# Reading an antibody interface on a LuxR-type helix-turn-helix protein

The target was an HTH LuxR-type domain-containing protein from unclassified Planctomycetota, possibly a single domain of it. The binder was an antibody Fv.

Target sequence: MVFSAKYWDYLKKCWHLTPREIQIAKLVCMGLDNSRIGKKTGISYNTVRAHLVNIFRKMGVKGKAGLILGFIEAIQKTKF

Starting design: VH: QVQLVQSGAEVKKPGSSVKVSCKASGYTYISYRMHWVRQAPGQGLEWIGYIFLSNGNTEYNQKFKDKATITADESTNTAYMELSSLRSEDTAVYYCARSFGLDAYWGQGTLVTVSS VL: DIQMTQSPSTLSASVGDRVTITCSASSSVDVLHWYQQKPGKAPKLLIYTADKLQSGVPARFSGSGSGTEFTLTISSLQPDDFATYYCHQGKNGIWTFGQGTKVEVK

Predicted starting complex, target first:
Amino acid sequence: MVFSAKYWDYLKKCWHLTPREIQIAKLVCMGLDNSRIGKKTGISYNTVRAHLVNIFRKMGVKGKAGLILGFIEAIQKTKF
Amino acid sequence: QVQLVQSGAEVKKPGSSVKVSCKASGYTYISYRMHWVRQAPGQGLEWIGYIFLSNGNTEYNQKFKDKATITADESTNTAYMELSSLRSEDTAVYYCARSFGLDAYWGQGTLVTVSS
Amino acid sequence: DIQMTQSPSTLSASVGDRVTITCSASSSVDVLHWYQQKPGKAPKLLIYTADKLQSGVPARFSGSGSGTEFTLTISSLQPDDFATYYCHQGKNGIWTFGQGTKVEVK
Repeated sequence: MVFSAKYWDYLKKCWHLTPREIQIAKLVCMGLDNSRIGKKTGISYNTVRAHLVNIFRKMGVKGKAGLILGFIEAIQKTKF
Repeated sequence: QVQLVQSGAEVKKPGSSVKVSCKASGYTYISYRMHWVRQAPGQGLEWIGYIFLSNGNTEYNQKFKDKATITADESTNTAYMELSSLRSEDTAVYYCARSFGLDAYWGQGTLVTVSS
Repeated sequence: DIQMTQSPSTLSASVGDRVTITCSASSSVDVLHWYQQKPGKAPKLLIYTADKLQSGVPARFSGSGSGTEFTLTISSLQPDDFATYYCHQGKNGIWTFGQGTKVEVK
């Protein structure tokens, strides 16, 4: 499932995500696993994991489910 | 809509401690920091630190690391800030504030007065 | 650590004046906000992400800038605009405020 394009810059700013981090977060929201994310982005599986750890820390969540729920909540409560 | 309601004003003697509360109304589950900000009389805004209510993780301004302790009770959606070893210089209005998307919501402020 | 410096610290102005306040950051800022504060009140968000007007804020307020240099402008000062203004950044959850700019009656 993919959010509307208008939300990605907003979501990036909400948690001060880097360009790479929001790119990876998008692919998480599309349901890709870490291996597929690595192939799509041209980085190793372990580098994907490192980015995800940073994303989770910035968002205060424990995993991919928390990432997705946090994005949904931010979108639902905005007047975008 | 989110509202932040802080505990009432406190008058304290030097050397004592104070615990200020900040309760958020409305639903908020994840991904929000509750910040504490102080403003001494006639002065600017100073960031003290934050807590994630969801996991208790904190970060502090180095200036306040030994002065302030920030905690939370997720079940009541309430953050707390305890100030220790109070001095007259700690007299200020203390605000809680929370990011929500690109907005921030502010509590009404709590005046802590430290005097003999 | 990002340090934010506002200029001027105080400015005296008359109703109708164009007022310009600047905020300079020690390193690049991704999200810059402007707040207005009146005595006894919590800060009120005016401008978010450097140049976006918060709902309910009069159109005479505007913001501009990117990177390290940002500007808040009041095109025609009104009596309600005498207040203190703060720039704010929150990168990685670490909040930094400028020292504030007090706009007072000339």

Binder residues carry H: (heavy) or L: (light) and are numbered sequentially along each chain; unprefixed residues belong to the target. Every structure, and every verdict on binding, came from computation rather than experiment.

Initially, CDR-H1 lay along the target helix bearing Leu69, Gly70, Glu73 and Lys77. H:Arg33 and CDR-H2 met the stretch from Lys58 to Gly60, while CDR-H3 reached Tyr10, Lys13 and Lys77. The light chain contacted Lys13 and the loop residue His16. Each design was compared with the best so far, called the parent sequence.

## Design 1

H:Ile30Thr and H:Gly101Asn were made together. The isoleucine had packed against Leu69 and Gly70, and the glycine had grazed Tyr10 and Cys14. The pair was computed to be strongly unfavorable, and no reliable binding pose emerged. Lost hydrophobic surface or crowding at H:101 could have been responsible.

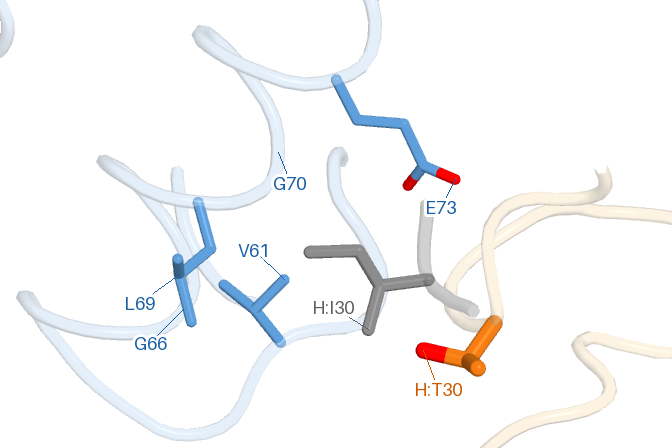
H:Ile30Thr overlaid on the parent pose near Leu69 and Gly70, with the old side chain gray, the new one orange and target residues blue. Each close-up shows one of several predicted models, with close polar atoms joined by dashes; a bond that most other predictions lack is treated as absent in the text.

## Design 2

This design combined H:Tyr32Ala, H:Phe100Ile and L:Lys91Pro. The tyrosine had no stable contact, the phenylalanine rested on Lys77, and the lysine brushed His16. Predicted binding was essentially unchanged. Isoleucine still packed on Lys77, proline lay against His16, and CDR-H1 traded some hydrogen bonds for others, so gains and losses may have canceled.

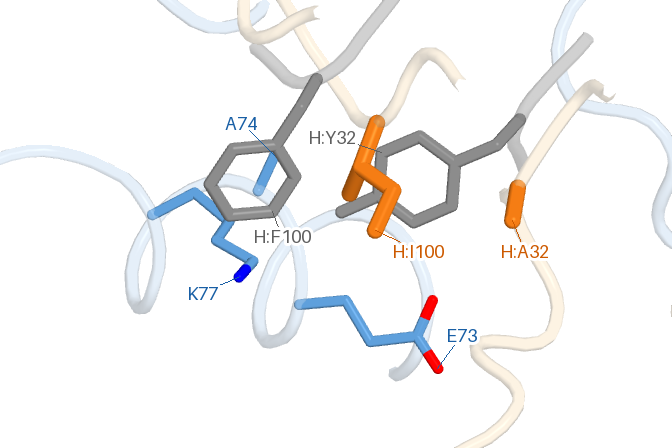
H:Phe100Ile and H:Tyr32Ala beside Glu73, Ala74 and Lys77.

## Design 3

H:Ser54Gly removed a CDR-H2 side chain that hydrogen-bonded to the Gly60 backbone. A much weaker binder was expected, and its pose was uncertain. Glycine lacks the hydroxyl and makes a loop more flexible, either of which could have loosened this anchor.

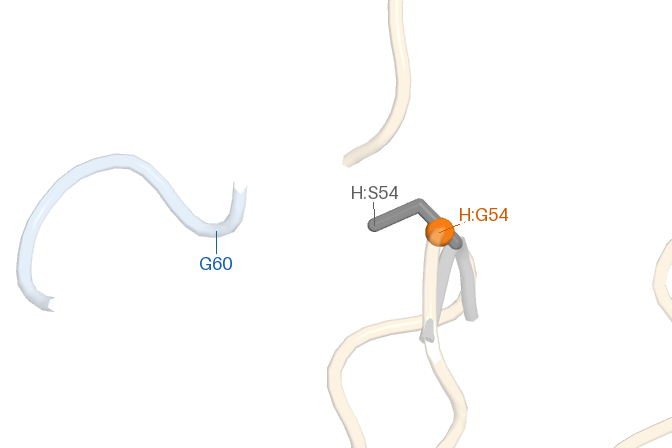
H:Ser54Gly overlaid on the parent pose beside Gly60.

## Design 4

The replacements were H:Tyr32Asn, H:Arg33Val and H:Leu102Ile. The tyrosine had no lasting contact, the arginine hydrogen-bonded to the Lys58 backbone, and the leucine packed on Tyr10 and Lys13. Together they were predicted to diminish binding sharply, and the complex could not be modeled reliably. Valine cannot supply arginine's hydrogen bond, though that was only one possible cause.

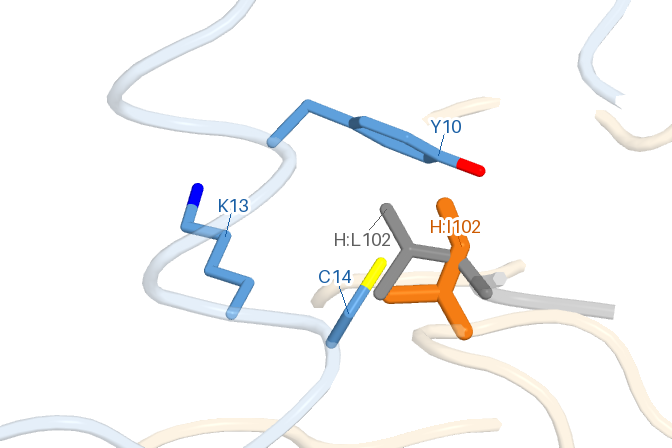
H:Leu102Ile overlaid on the parent pose near Tyr10, Lys13 and Cys14.

## Design 5

H:Ile30Gln, H:Arg33Lys and H:Leu102Asp changed the residues touching Leu69 and Gly70, the Lys58 backbone, and Tyr10 and Lys13, respectively. The combination was computed to be unfavorable, with no trustworthy pose. Making hydrophobic contacts polar may have cost packing, and lysine may not have reproduced arginine's geometry.

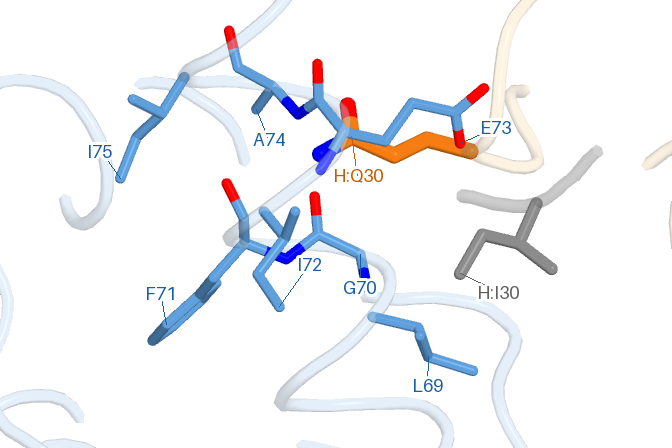
H:Ile30Gln overlaid on the parent pose along the helix from Leu69 to Ile75.

## Design 6

H:Tyr27Lys accompanied L:Asn92Asp. The tyrosine's backbone had hydrogen-bonded to Lys77, while the asparagine, in CDR-L3, only skimmed His16 and Lys58. The result was expected to be a stronger binder, and it became the parent sequence. H:Lys27 made no steady contact, but L:Asp92 formed a salt bridge with Lys58, and H:Phe100 gained packing on Ala74. Charge pairing was a plausible explanation, although neither replacement was tested alone.

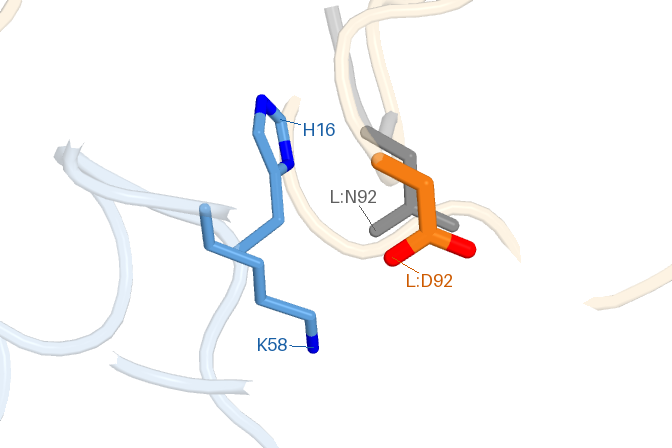
L:Asn92Asp beside His16 and Lys58.

## Design 7

L:Gly90Ser altered a residue whose backbone bonded to His16, and L:Asp92Asn altered the partner of Lys58. These were predicted to diminish binding. Serine still hydrogen-bonded to His16, but the salt bridge vanished and L:Asp30 stopped packing on His16. Losing the negative charge was the likelier cause.

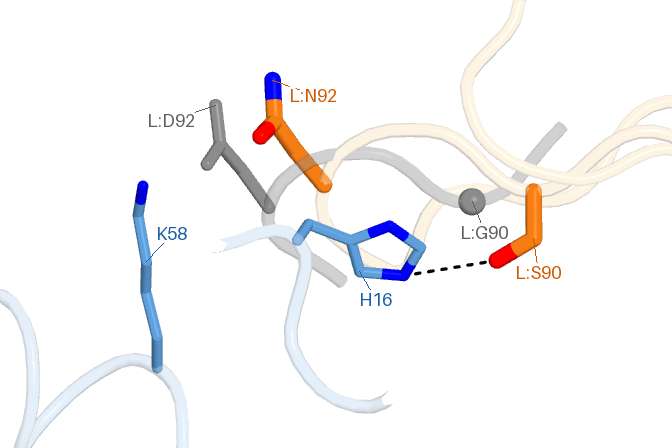
L:Asp92Asn and L:Gly90Ser near His16 and Lys58.

## Design 8

H:Thr28Lys changed a CDR-H1 residue at the fringe of Glu73. Computed binding stayed about level, and the parent sequence was retained. H:Ser31 gained contact with Trp15, but the lysine hardly reached Glu73. A nearby opposite charge apparently offered little without a direct pairing.

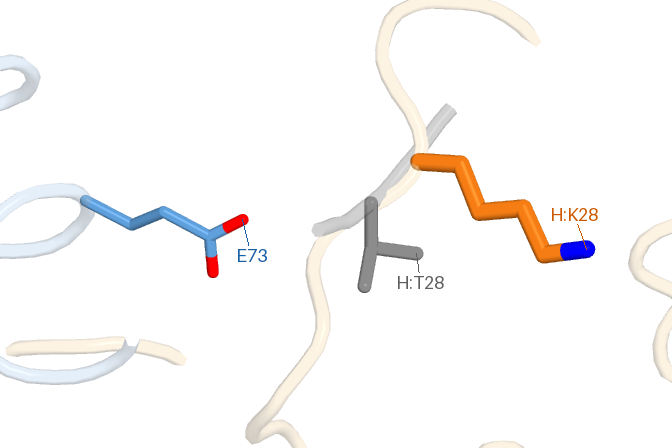
H:Thr28Lys near Glu73.

## Design 9

H:Phe52Tyr modified the ring lying on Met59 and Gly60, while L:Asp92His replaced the acid paired with Lys58. This was expected to be a weaker binder. Tyrosine preserved the packing and added a hydrogen bond to the Lys58 backbone, whereas histidine made no stable contact. Suspicion again fell on the lost charge, without clearing the tyrosine.

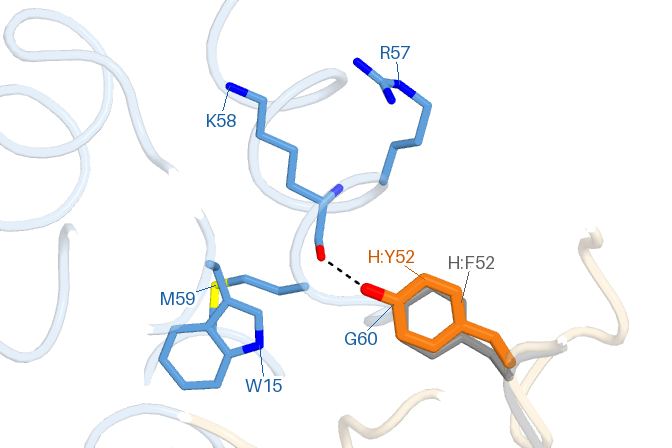
H:Phe52Tyr beside Lys58, Met59 and Gly60.

## Design 10

H:Tyr105Arg changed a CDR-H3 residue with no steady target contact. It was predicted to boost binding greatly and joined the parent sequence. Arginine made no steady contact either, so the contacts did not explain the gain. An indirect effect on loop shape was possible.

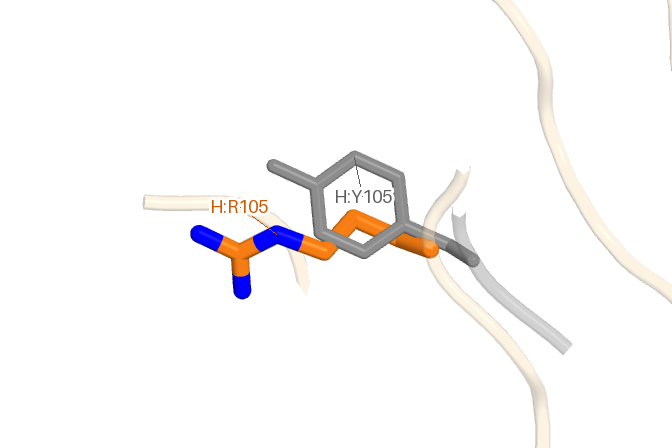
H:Tyr105Arg, with no target residue close enough to be drawn.

## Design 11

H:Thr28Lys returned alongside H:Ile30Met and L:Asp92Leu. In the new parent sequence, the threonine grazed Glu73, the isoleucine packed on Leu69 and Glu73, and the aspartate only brushed His16 and Lys58. The set was computed to be highly unfavorable. Lysine lost touch with the target, but methionine packed along the helix and leucine against Lys58. Nonpolar contact alone seemingly could not substitute for isoleucine's shape or aspartate's charge.

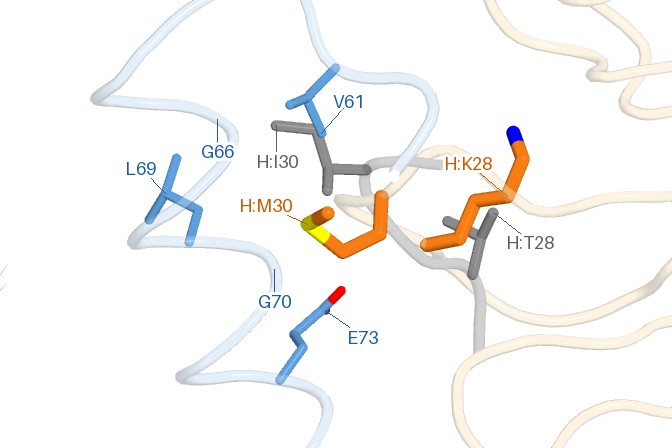
H:Ile30Met and H:Thr28Lys near Leu69, Gly70 and Glu73.

## Design 12

H:Phe100Gln replaced a ring that now packed against Trp15, Glu73, Ala74 and Lys77. A large drop in binding was predicted. Glutamine kept only Lys77, and H:Ser31 lost its bond to the Gly60 backbone. Since isoleucine had been tolerated in Design 2, albeit in another background, hydrophobic bulk probably mattered more than aromaticity.

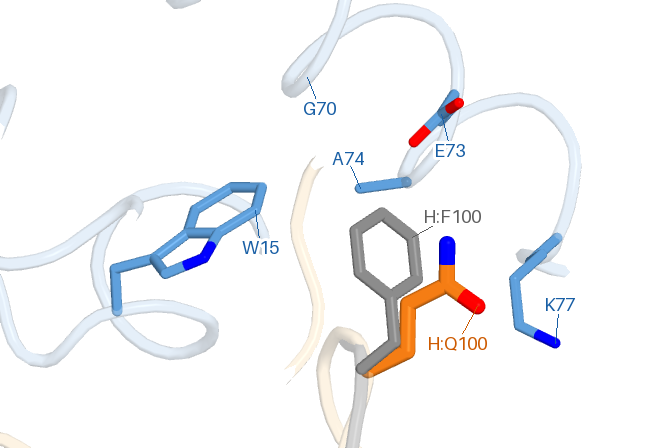
H:Phe100Gln among Trp15, Glu73, Ala74 and Lys77.

## Design 13

H:Gly101Leu added a side chain where glycine had just reached Cys14. The design was expected to be a far weaker binder. Leucine packed on Cys14, Trp15, Ala74 and Lys77, but H:Phe100 lost Trp15, H:Ile30 lost Leu69, and H:Ser31 lost its bond to Met59. The added bulk probably displaced its neighbors, a reading also consistent with asparagine in Design 1.

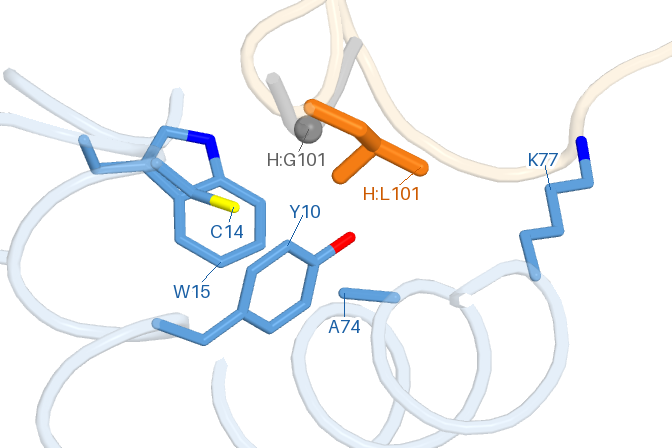
H:Gly101Leu among Cys14, Trp15, Ala74 and Lys77.

## Design 14

CDR-L3 received L:Gly90Ser, L:Lys91Asn and L:Ile94Val. The glycine's backbone had bonded to His16, the lysine had packed on it, and the isoleucine had no stable contact. The combination was computed to be favorable, and all of it was carried forward. L:Asn91 packed on and hydrogen-bonded to His16, while serine and valine made no steady contact. L:Asp30 left His16 for a salt bridge with Lys13, and L:Asp92 paired with Arg57. The loop may have settled into better charge complementarity, but no single replacement could be credited.

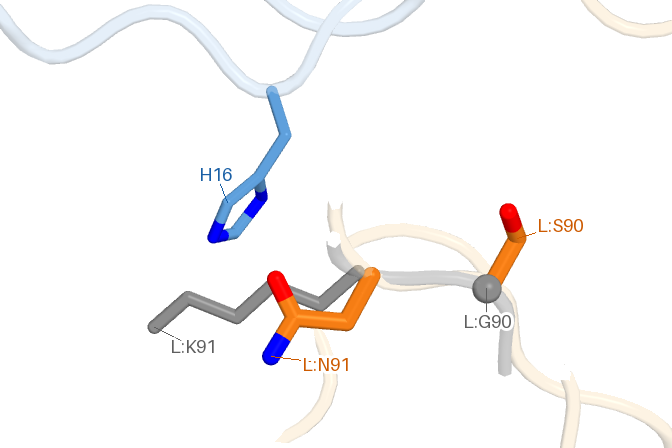
L:Lys91Asn and L:Gly90Ser beside His16.

## Design 15

H:Ile30Thr was combined with the reversions H:Arg105Tyr and L:Asp92Asn. The isoleucine had packed on Leu69 and Glu73, the arginine had no steady contact, and the aspartate paired with Arg57. Binding was predicted to diminish. Threonine hydrogen-bonded to Glu73 but lost the packing, tyrosine stayed clear of the target, and asparagine kept its packing on His16 and Lys58 without the salt bridge. Any of these changes could have contributed.

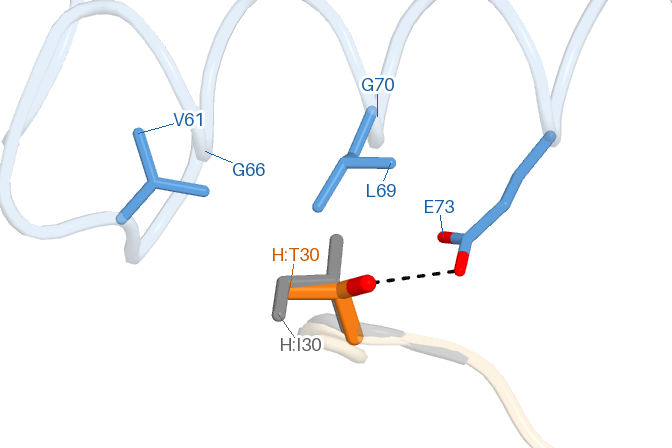
H:Ile30Thr near Leu69, Gly70 and Glu73.

## Design 16

H:Ile30Asp alone altered the residue that packed on Leu69 and Glu73 and bonded to Glu73 through its backbone. It was computed to be unfavorable. Aspartate held no stable contact, and H:Asp103 lost its salt bridge with Lys77. A carboxylate presumably suited neither the nonpolar Leu69 nor the acidic Glu73.

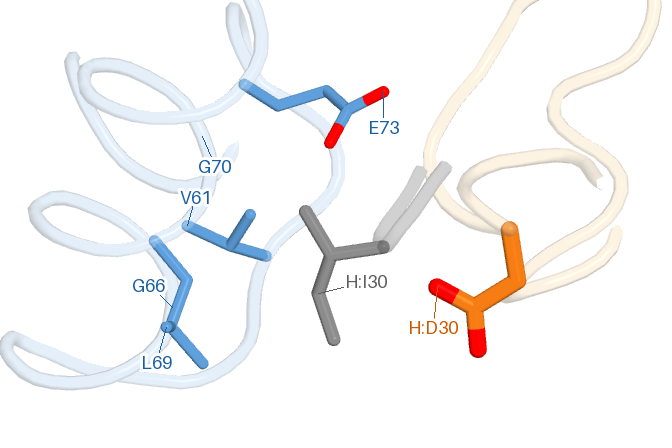
H:Ile30Asp near Leu69, Gly70 and Glu73.

## Design 17

H:Phe52Leu exchanged the ring on Met59 and Gly60 for an aliphatic side chain. A much weaker binder was expected. Leucine reached only Gly60, while H:Ser31 lost its bond to Met59, and H:Leu102 and L:Asp30 lost their hold on Lys13. A broad, flat ring seemed necessary to cover this surface, as tyrosine had also done.

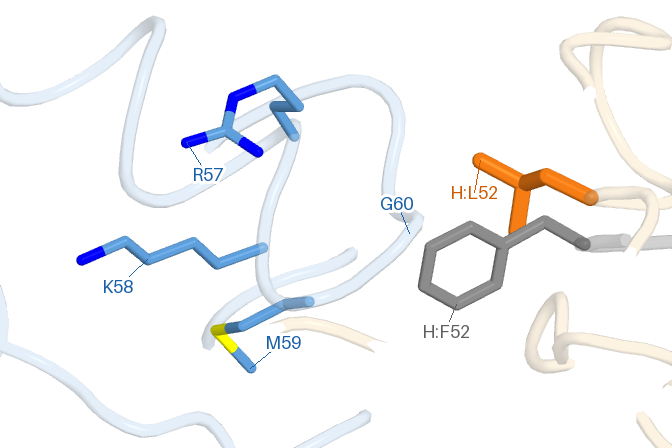
H:Phe52Leu beside Met59 and Gly60.

## What the predictions favor

Design 14 was the best overall, with a confidently modeled interface and far stronger predicted binding than the start. It carried H:Tyr27Lys, H:Tyr105Arg, L:Gly90Ser, L:Lys91Asn, L:Asn92Asp and L:Ile94Val.

Final sequence: VH: QVQLVQSGAEVKKPGSSVKVSCKASGKTYISYRMHWVRQAPGQGLEWIGYIFLSNGNTEYNQKFKDKATITADESTNTAYMELSSLRSEDTAVYYCARSFGLDARWGQGTLVTVSS VL: DIQMTQSPSTLSASVGDRVTITCSASSSVDVLHWYQQKPGKAPKLLIYTADKLQSGVPARFSGSGSGTEFTLTISSLQPDDFATYYCHQSNDGVWTFGQGTKVEVK

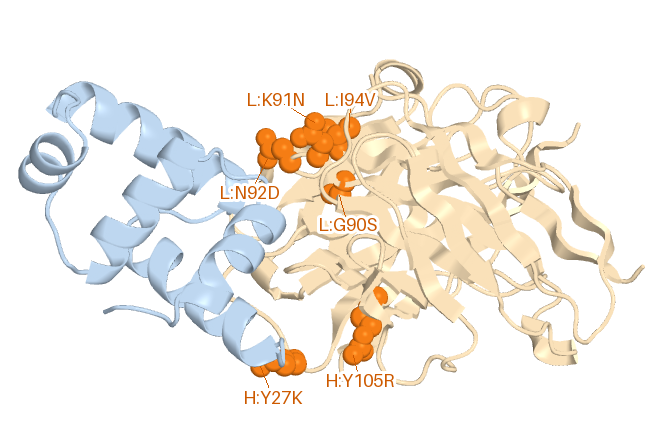
The final complex, with the target pale blue, the binder pale orange and side chains that differ from the start as orange spheres.

The predictions favored hydrophobic packing in the heavy chain: isoleucine at H:30 against Leu69, an aromatic ring at H:52 over Met59 and Gly60, and nonpolar bulk at H:100 beside Trp15 and Ala74. H:Ser31, H:Arg33 and H:Ser54 hydrogen-bonded to the backbone from Lys58 to Gly60, and H:Leu102 covered Tyr10, Lys13 and Cys14, although among these only H:Ser54 was probed alone.

Around that core, the best model paired aspartates at L:92, L:30 and H:103 with Arg57, Lys13 and Lys77, and placed L:Asn91 on His16. Arginine at H:105 was strongly favored for reasons that remained unclear. The predictions argued against bulk at H:101, an acid at H:30, glutamine at H:100, leucine at H:52 and glycine at H:54. Every design that removed the charge from L:92 also fared worse, though always alongside other replacements.